The surface this antibody covers is a stretch of loop and the helices on either side of it, on a four helix bundle protein from Bacteroidota. It mixes oily side chains with polar and charged ones. The binder is an Fv, a pair of heavy-chain and light-chain variable domains.

Target: MTKEELISRFRDFAIANAELIASLPFNIINKNYSNQLIRCSSSSSANYRAACRAKSTADFINKLKIVEEELDETLHFLDLLKHFNNDLSREIAELEKEGNELLSIIVSAINTIRNKIKT

Starting design: VH: EVQLVESGGALVQPGRSLRLSCAASGFTFENVEMHWVRQAPGKGLEWVSGISSNSYQKGYADSVKGRFTISRDNAKNSLYLQVNSLRAEDTALYYCVKDRGDDDDDFLSADALDYWGQGTLVTVSS VL: DIVMTQFPLSLPVTPGEPASISCRSSQSLLFFFGNYTLDWYLQKPGQSPQLLIYLAKFRYSGVPDRFSGSGSGTDFTLKISRVEAEDVGVYYCMQSLDIITFGQGTRLEIK

Structure prediction before any mutation:
Amino acid sequence: MTKEELISRFRDFAIANAELIASLPFNIINKNYSNQLIRCSSSSSANYRAACRAKSTADFINKLKIVEEELDETLHFLDLLKHFNNDLSREIAELEKEGNELLSIIVSAINTIRNKIKT
Amino acid sequence: EVQLVESGGALVQPGRSLRLSCAASGFTFENVEMHWVRQAPGKGLEWVSGISSNSYQKGYADSVKGRFTISRDNAKNSLYLQVNSLRAEDTALYYCVKDRGDDDDDFLSADALDYWGQGTLVTVSS
Amino acid sequence: DIVMTQFPLSLPVTPGEPASISCRSSQSLLFFFGNYTLDWYLQKPGQSPQLLIYLAKFRYSGVPDRFSGSGSGTDFTLKISRVEAEDVGVYYCMQSLDIITFGQGTRLEIK
């Protein structure tokens, strides 16, 4: 998977989370969790783009760790929204699947780079 | 200072449409949830619609669902309400309303409607 | 929708005397951390509404300390310790736990 393909995939993920938010009932719980979800899902995309412009290997790893953190937080708010919106659990589960796949890719990239540094 | 200036209210026949506008200034409009609240002559307040800062969440009172559409243009600091298929019971003064917006890190904030415009009058009469 | 009911609908008061306005919701307004999503607004004659109290008990900036809010669950009260002439108008309670709804209003008048 190319760097450009993964950038596009993160962008599509951020858009898909925003589209989920647009389908939620307009109530205080959904408003609060949605504000967090859109922030962290958008930040994961923005920080991956920043990682692709890293100035050093250490900078790259640090930016990928930020992406990992933002993805983990995104999955957290998706789980909370799933709890309060049971009728949308299938749609939310599809986003959780993509979020977990992106997270696995980021963790694997960090581990690969760490192993290269050690050798 | 916060200012909210509504426009677009008019006298119209039932079944017609209007577009209400609100020009906002004195705060970071793109960070703030916005609302429309109406007041029929001599009557109480009725919430009509709300929109999140990024437009991804919108809400409508049951009395206007399917007929009214809220929107915003953050580049122009403007809030809109498209009001279609107008009925006599839609006759009211329509207020543009700012949510307080919580600058604190409290992600569990509730709505508080801290600034209200002067309103724009919609009269629906045959 | 959550129905908000105010009492009384009309409240004549003598200047300098206390006033109390009640608001009841059709369901609990409890939100996380013990907060209640209830506000109080005042609409003075010929003016737009203004925020007085949010989250049942917190005074908005610039609101005199003679105004206080209290209550929990479904029952809420706005108190004015000493009514002044400038307090004349219609008071509304509002809930924001779900789709925003207002009470019918309480008209406070000087007798």

Target residues Leu24 to Asn27, including Phe26, form the loop. Ala18 and Ile21 sit in the helix before it, and Ile28, Lys31, Asn32, Tyr33 and Ile38 in the helical stretch after it. Numbering runs sequentially along each chain, without an antibody scheme, and residues with no chain label are the target's.

All structures and binding effects here are computed, and none is measured. Each step is compared with the parent, the best design so far.

## Step 1: Two heavy-chain loops

What is the binding outcome of heavy-chain N54D+S109I+D111F? In the parent, these positions respectively graze Ile38, make a backbone hydrogen bond to Asn32 and form a salt bridge with Lys31.

A large predicted reduction, so the parent stays. No reliable pose emerges. Phenylalanine cannot pair with lysine's charge, which may matter, but the three substitutions cannot be separated.

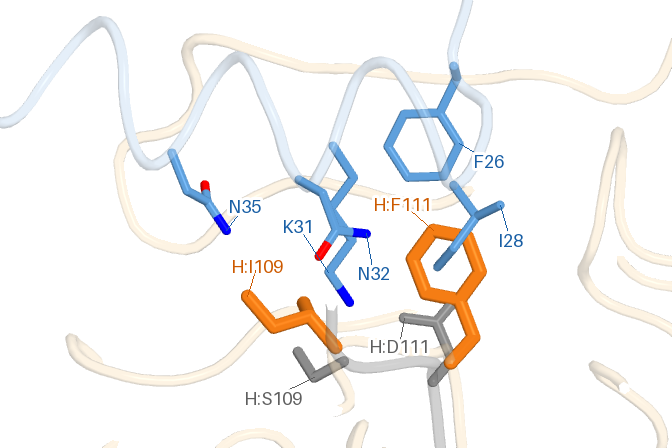
Heavy-chain S109I+D111F near target Lys31 and Asn32, with old side chains gray, new ones orange and target residues blue. These views use one predicted model apiece and draw its polar contacts as dashes; the text follows the consensus of the predictions, so the two can differ.

## Step 2: Around Ile28

Does binding go down after light-chain F31Q+S96I? The CDR-L1 phenylalanine rests against Ile28, which the CDR-L3 serine only brushes.

Yes, predicted binding falls sharply, and both are dropped. The complex cannot be placed with confidence. Polar glutamine may be a poor cover for Ile28, or the added isoleucine may crowd the site.

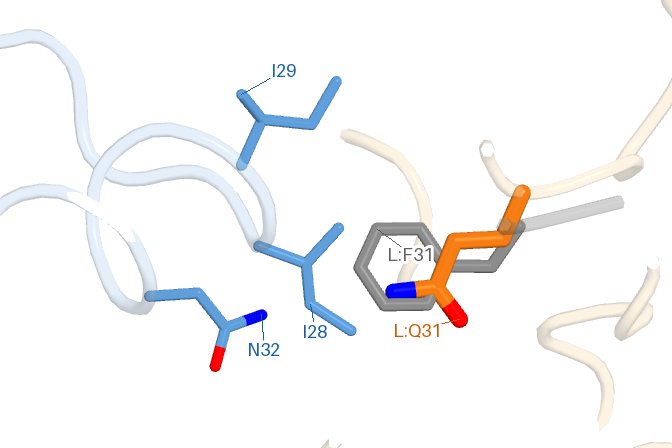
Light-chain F31Q beside target Ile28, Ile29 and Asn32.

## Step 3: A glycine and a threonine

Is the binder improved by heavy-chain G101E + light-chain T37V? The CDR-H3 glycine has no lasting target contact, and the CDR-L1 threonine skims Ile28.

It appears so: predicted binding rises, and the pair enters the parent. The contacts hardly change and do not explain the gain. Replacing a hydroxyl with a methyl could suit the oily Ile28, but that is a guess.

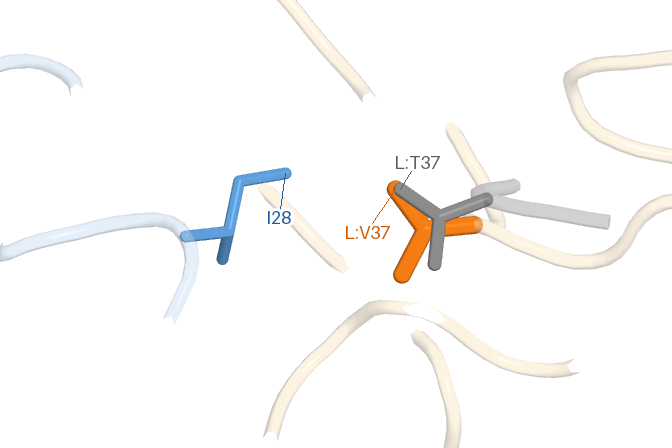
Light-chain T37V beside target Ile28.

## Step 4: Along CDR-H2

What comes of heavy-chain G50D+Y56F? The glycine lies at the edge of Phe26, while the tyrosine packs against Ala18 and Ile38.

A large drop in predicted binding, and neither is kept. There is no dependable pose to inspect. A new charge near Phe26 seems more disruptive than a lost hydroxyl, though neither is tested alone.

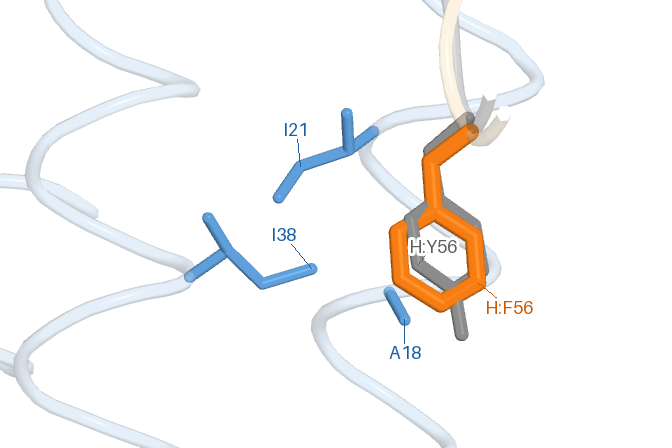
Heavy-chain Y56F with target Ala18, Ile21 and Ile38.

## Step 5: CDR-H1 and CDR-L3

Does binding weaken with heavy-chain E33Q + light-chain L97M? The glutamate forms a salt bridge with Lys31, and the leucine's backbone hydrogen-bonds to that of Ile28.

Yes, it is predicted to weaken, so the parent holds. The glutamine lies against Phe26 and Lys31 without a charge pair, and the methionine only grazes Asn27 and Ile28. Either lost bond could be responsible.

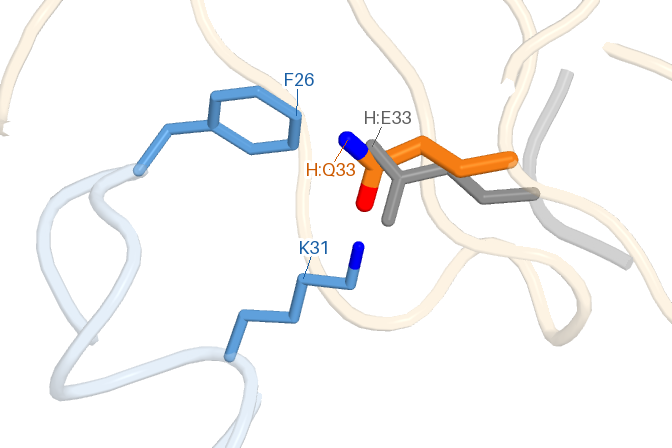
Heavy-chain E33Q near target Phe26 and Lys31.

## Step 6: Moving a positive charge

Do heavy-chain K58T + light-chain L97R help? The lysine scarcely reaches Phe26, and the leucine holds its backbone bond to Ile28.

Apparently not: predicted binding worsens, and the pair is discarded. The threonine remains peripheral, while the arginine loses the backbone bond and merely brushes Asn27, Ile28 and Ile29. A charged side chain may fit poorly beside two isoleucines.

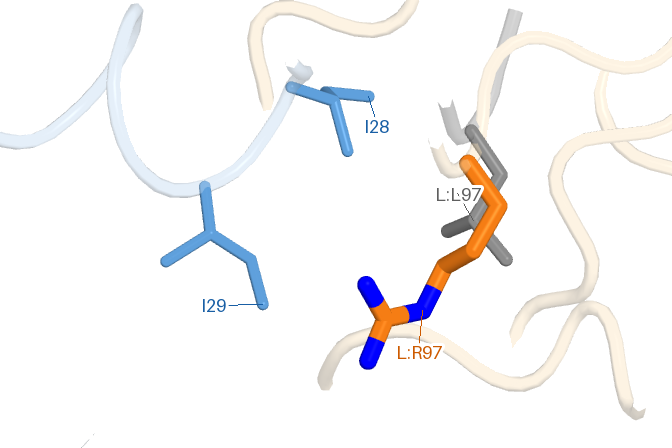
Light-chain L97R with target Ile28 and Ile29.

## Step 7: Three CDR-H2 positions

What is the outcome of heavy-chain Y56D+K58I+G59V? The tyrosine covers Ala18 and Ile38, and the other two lightly touch Phe26.

A steep predicted reduction leaves the parent unchanged. No trustworthy pose is found. Aspartate would put a charge on a hydrophobic patch, and valine may not fit where glycine did.

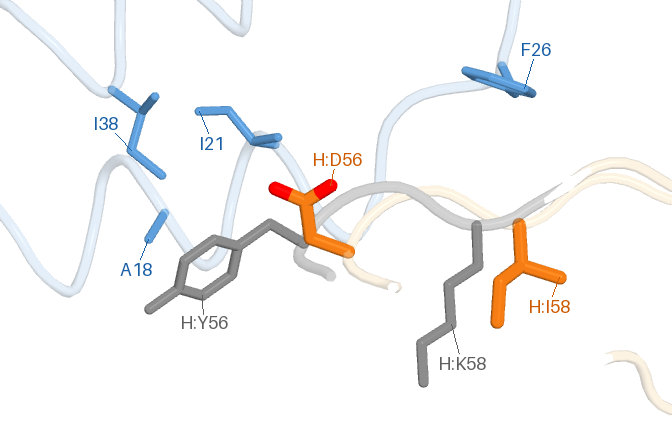
Heavy-chain Y56D+K58I near target Ala18, Ile21, Phe26 and Ile38.

## Step 8: Near Lys31 and Ile28

Does binding fall after heavy-chain D111L + light-chain V37I? The aspartate pairs with Lys31, and the valine just reaches Ile28.

Yes, computed binding falls, and neither is retained. The leucine finds no stable contact, the isoleucine still only skims Ile28, and light-chain Ile99 leaves Phe26. Heavy-chain Asp99 picks up a salt bridge to Lys31 and heavy-chain His35 meets Phe26, apparently without making up the loss.

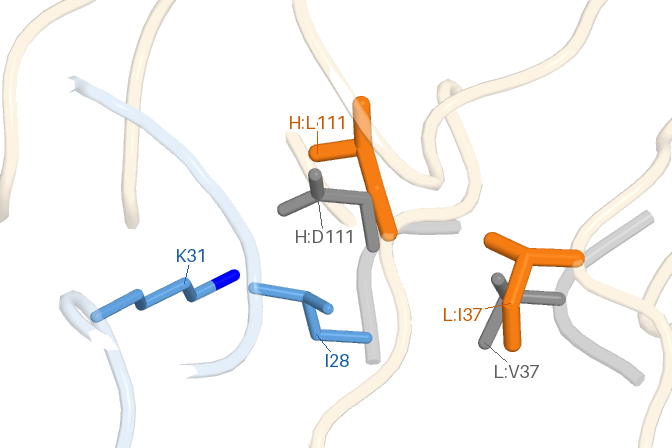
Light-chain V37I and heavy-chain D111L with target Ile28 and Lys31.

## Step 9: Around the target loop

Is the binder improved by heavy-chain Y56L+Q57M + light-chain I99G? The tyrosine sits on Ala18 and Ile38, the glutamine on Ile21, Phe26 and Lys31, and the isoleucine on Phe26.

It appears so, and with predicted binding up, all three join the parent. The leucine packs against Ile21 and Ile38. The methionine keeps the glutamine's partners and adds Leu24 and Asn30, while the glycine makes a backbone-to-backbone hydrogen bond with Phe26. Heavy-chain His35 also gains Phe26, and light-chain Asp98 gains Asn27. Flexible hydrophobic packing and a closer backbone approach may both contribute.

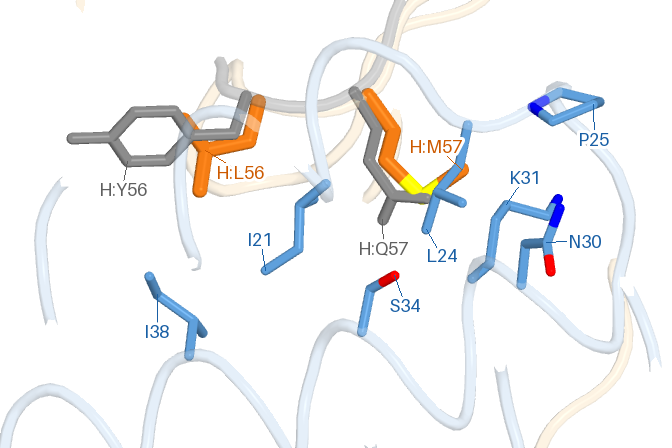
Heavy-chain Q57M+Y56L among target Ile21, Leu24, Asn30, Lys31 and Ile38.

## Step 10: An amide and two hydrophobes

What follows from heavy-chain D111N + light-chain F32L+L97W? The aspartate bridges to Lys31, the phenylalanine contacts Tyr33 and Phe84, and the leucine bonds to Ile28's backbone.

No meaningful predicted shift, so the parent stays. The asparagine hydrogen-bonds to Lys31, and the tryptophan keeps the backbone bond while covering Ile28 and Ile29. The new leucine loses touch with the target, and at Asn32 light-chain Phe31 gains packing as heavy-chain Leu108 loses it. Gains and losses may cancel.

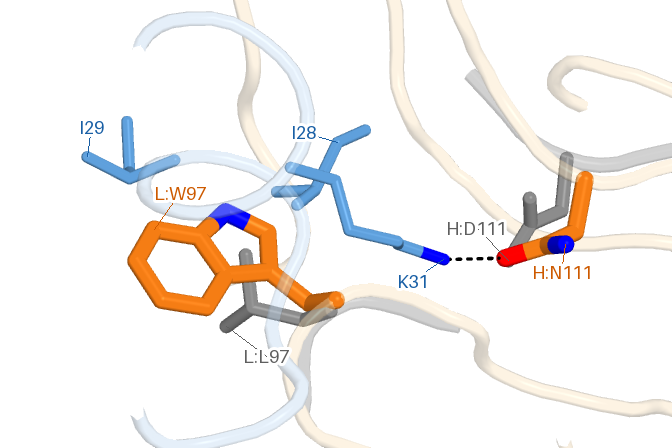
Light-chain L97W and heavy-chain D111N with target Ile28, Ile29 and Lys31.

## Step 11: Two hydroxyl side chains

Does binding go down with heavy-chain S52T + light-chain L97Y? The CDR-H2 serine has no consistent contact, and the leucine has its backbone bond to Ile28.

No, predicted binding goes up instead, making this the new parent. The threonine packs against Lys31, and the tyrosine rests on Ile28 with the backbone bond intact. Both add packing, which probably explains the gain, though their shares are unknown.

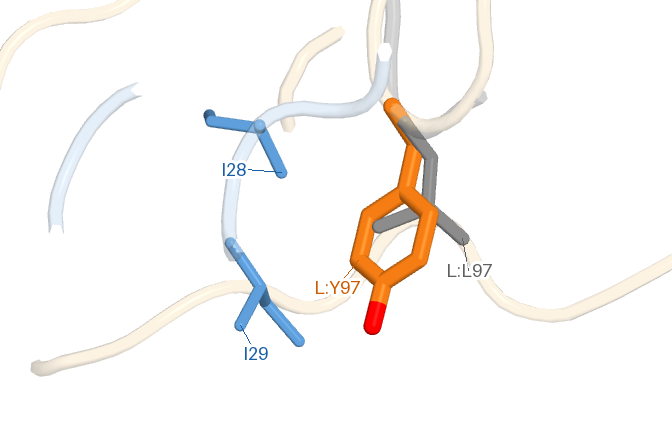
Light-chain L97Y beside target Ile28 and Ile29.

## Step 12: A shorter acid

Do heavy-chain E33D+K58Y improve things? The glutamate both packs against Lys31 and pairs with its charge, while the lysine grazes Phe26.

It appears not: predicted binding worsens, and both are rejected. The aspartate keeps the salt bridge but loses the packing, and the tyrosine stays marginal. Reach may matter here as well as charge.

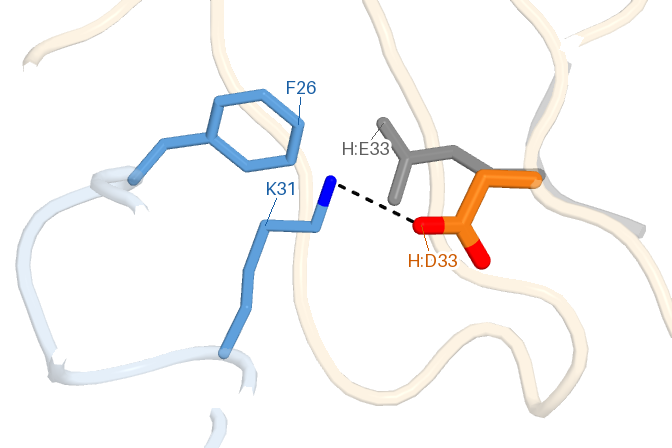
Heavy-chain E33D near target Phe26 and Lys31.

## Step 13: Revisiting tyrosine

What is the outcome of heavy-chain L56Y+S109T? In this parent, the leucine spans Ala18, Ile21 and Ile38, and the serine makes a backbone bond to Asn32.

A predicted reduction, so neither carries forward. The threonine adds a hydrogen bond to Asn32, but the tyrosine loses Ile21. A flat ring may fill this patch less well than leucine.

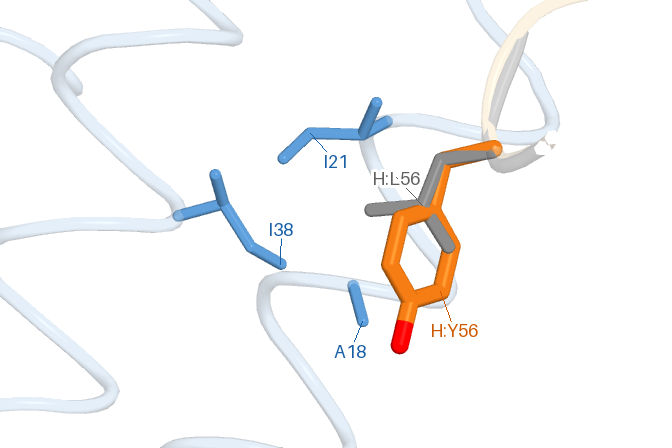
Heavy-chain L56Y against target Ala18, Ile21 and Ile38.

## Step 14: Valine and arginine

Does binding decline after heavy-chain L56V + light-chain Y97R? The leucine covers Ala18, Ile21 and Ile38, and the tyrosine packs and bonds with Ile28.

Yes, modelled binding declines, and the parent remains. The shorter valine misses Ala18. The arginine keeps the backbone bond this time but shifts its packing from Ile28 to Ile29. Thinner hydrophobic cover at either site could explain the result.

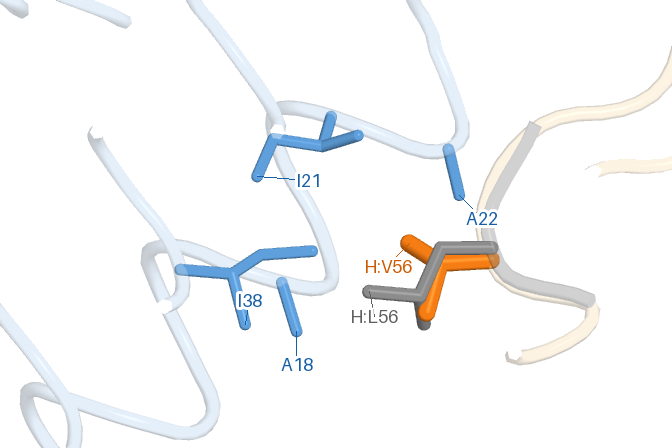
Heavy-chain L56V with target Ala18, Ile21, Ala22 and Ile38.

## Step 15: A backbone contact in CDR-H3

Is the binder improved by heavy-chain I51L+S109F? The isoleucine brushes Phe26, and the serine has its backbone bond to Asn32.

It appears not: predicted binding is about level, and the parent is kept. Both contacts persist, probably because one is marginal and the other depends little on the side chain.

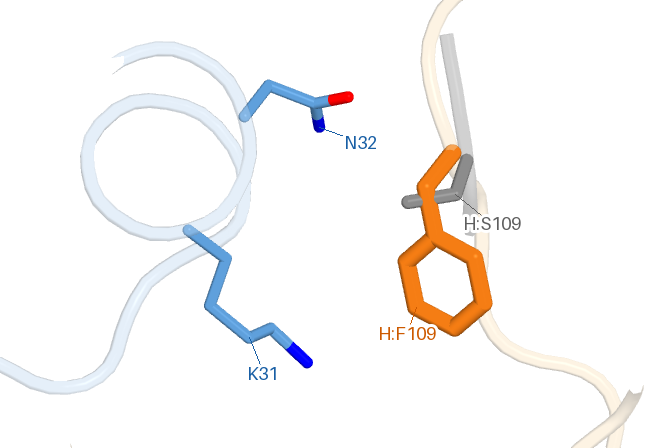
Heavy-chain S109F near target Lys31 and Asn32.

## Step 16: Tryptophan and glutamate

What results from heavy-chain E33W + light-chain V37E? The parent's glutamate packs and pairs with Lys31, and its valine now sits against Ile28.

A large predicted reduction, and both are dropped. The tryptophan touches Lys31 without a salt bridge, the new glutamate presses on Ile28, and heavy-chain Phe107 picks up Phe77. The likely trouble is charge removed from beside a lysine and placed against an isoleucine.

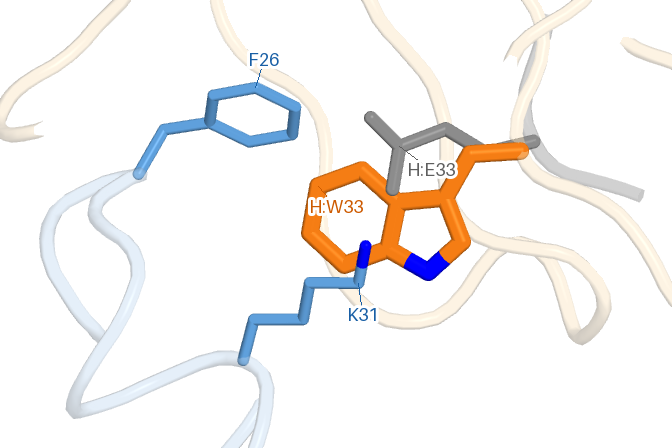
Heavy-chain E33W near target Phe26 and Lys31.

## What the target wants

The best design comes from step 11 and carries heavy-chain S52T+Y56L+Q57M+G101E and light-chain T37V+L97Y+I99G. Its modelled interface is confident, and its predicted binding is far better than the start's.

Final design: VH: EVQLVESGGALVQPGRSLRLSCAASGFTFENVEMHWVRQAPGKGLEWVSGITSNSLMKGYADSVKGRFTISRDNAKNSLYLQVNSLRAEDTALYYCVKDREDDDDDFLSADALDYWGQGTLVTVSS VL: DIVMTQFPLSLPVTPGEPASISCRSSQSLLFFFGNYVLDWYLQKPGQSPQLLIYLAKFRYSGVPDRFSGSGSGTDFTLKISRVEAEDVGVYYCMQSYDGITFGQGTRLEIK

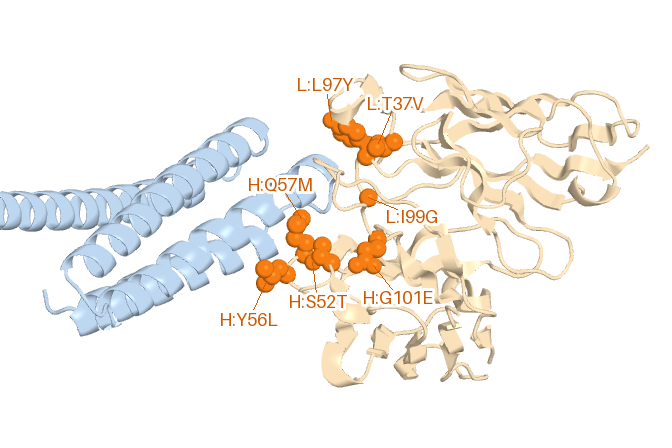
The final complex, with the target pale blue, the binder pale orange and side chains that differ from the start as orange spheres.

Since every step combines substitutions, preferences at single positions are inferences. Around Lys31, the predictions favor heavy-chain Glu33 and Asp111 as charge partners, with heavy-chain Thr52 packing alongside. Asparagine at heavy-chain 111 appears tolerable.

The hydrophobic patches seem to want well-fitted cover: heavy-chain Leu56 on Ala18, Ile21 and Ile38, heavy-chain Met57 across the loop, and heavy-chain His35 and Trp47 on Phe26. Light-chain Phe31, Val37 and an aromatic at position 97 surround Ile28, with light-chain Phe32 on Tyr33. Backbone hydrogen bonds from light-chain Gly99 to Phe26, light-chain Tyr97 to Ile28 and heavy-chain Ser109 to Asn32 complete the fit.

The predictions disfavor new charges against the hydrophobic patches, hydrophobic replacements for the acids at Lys31, and shorter side chains at heavy-chain 33 and 56 that give up packing.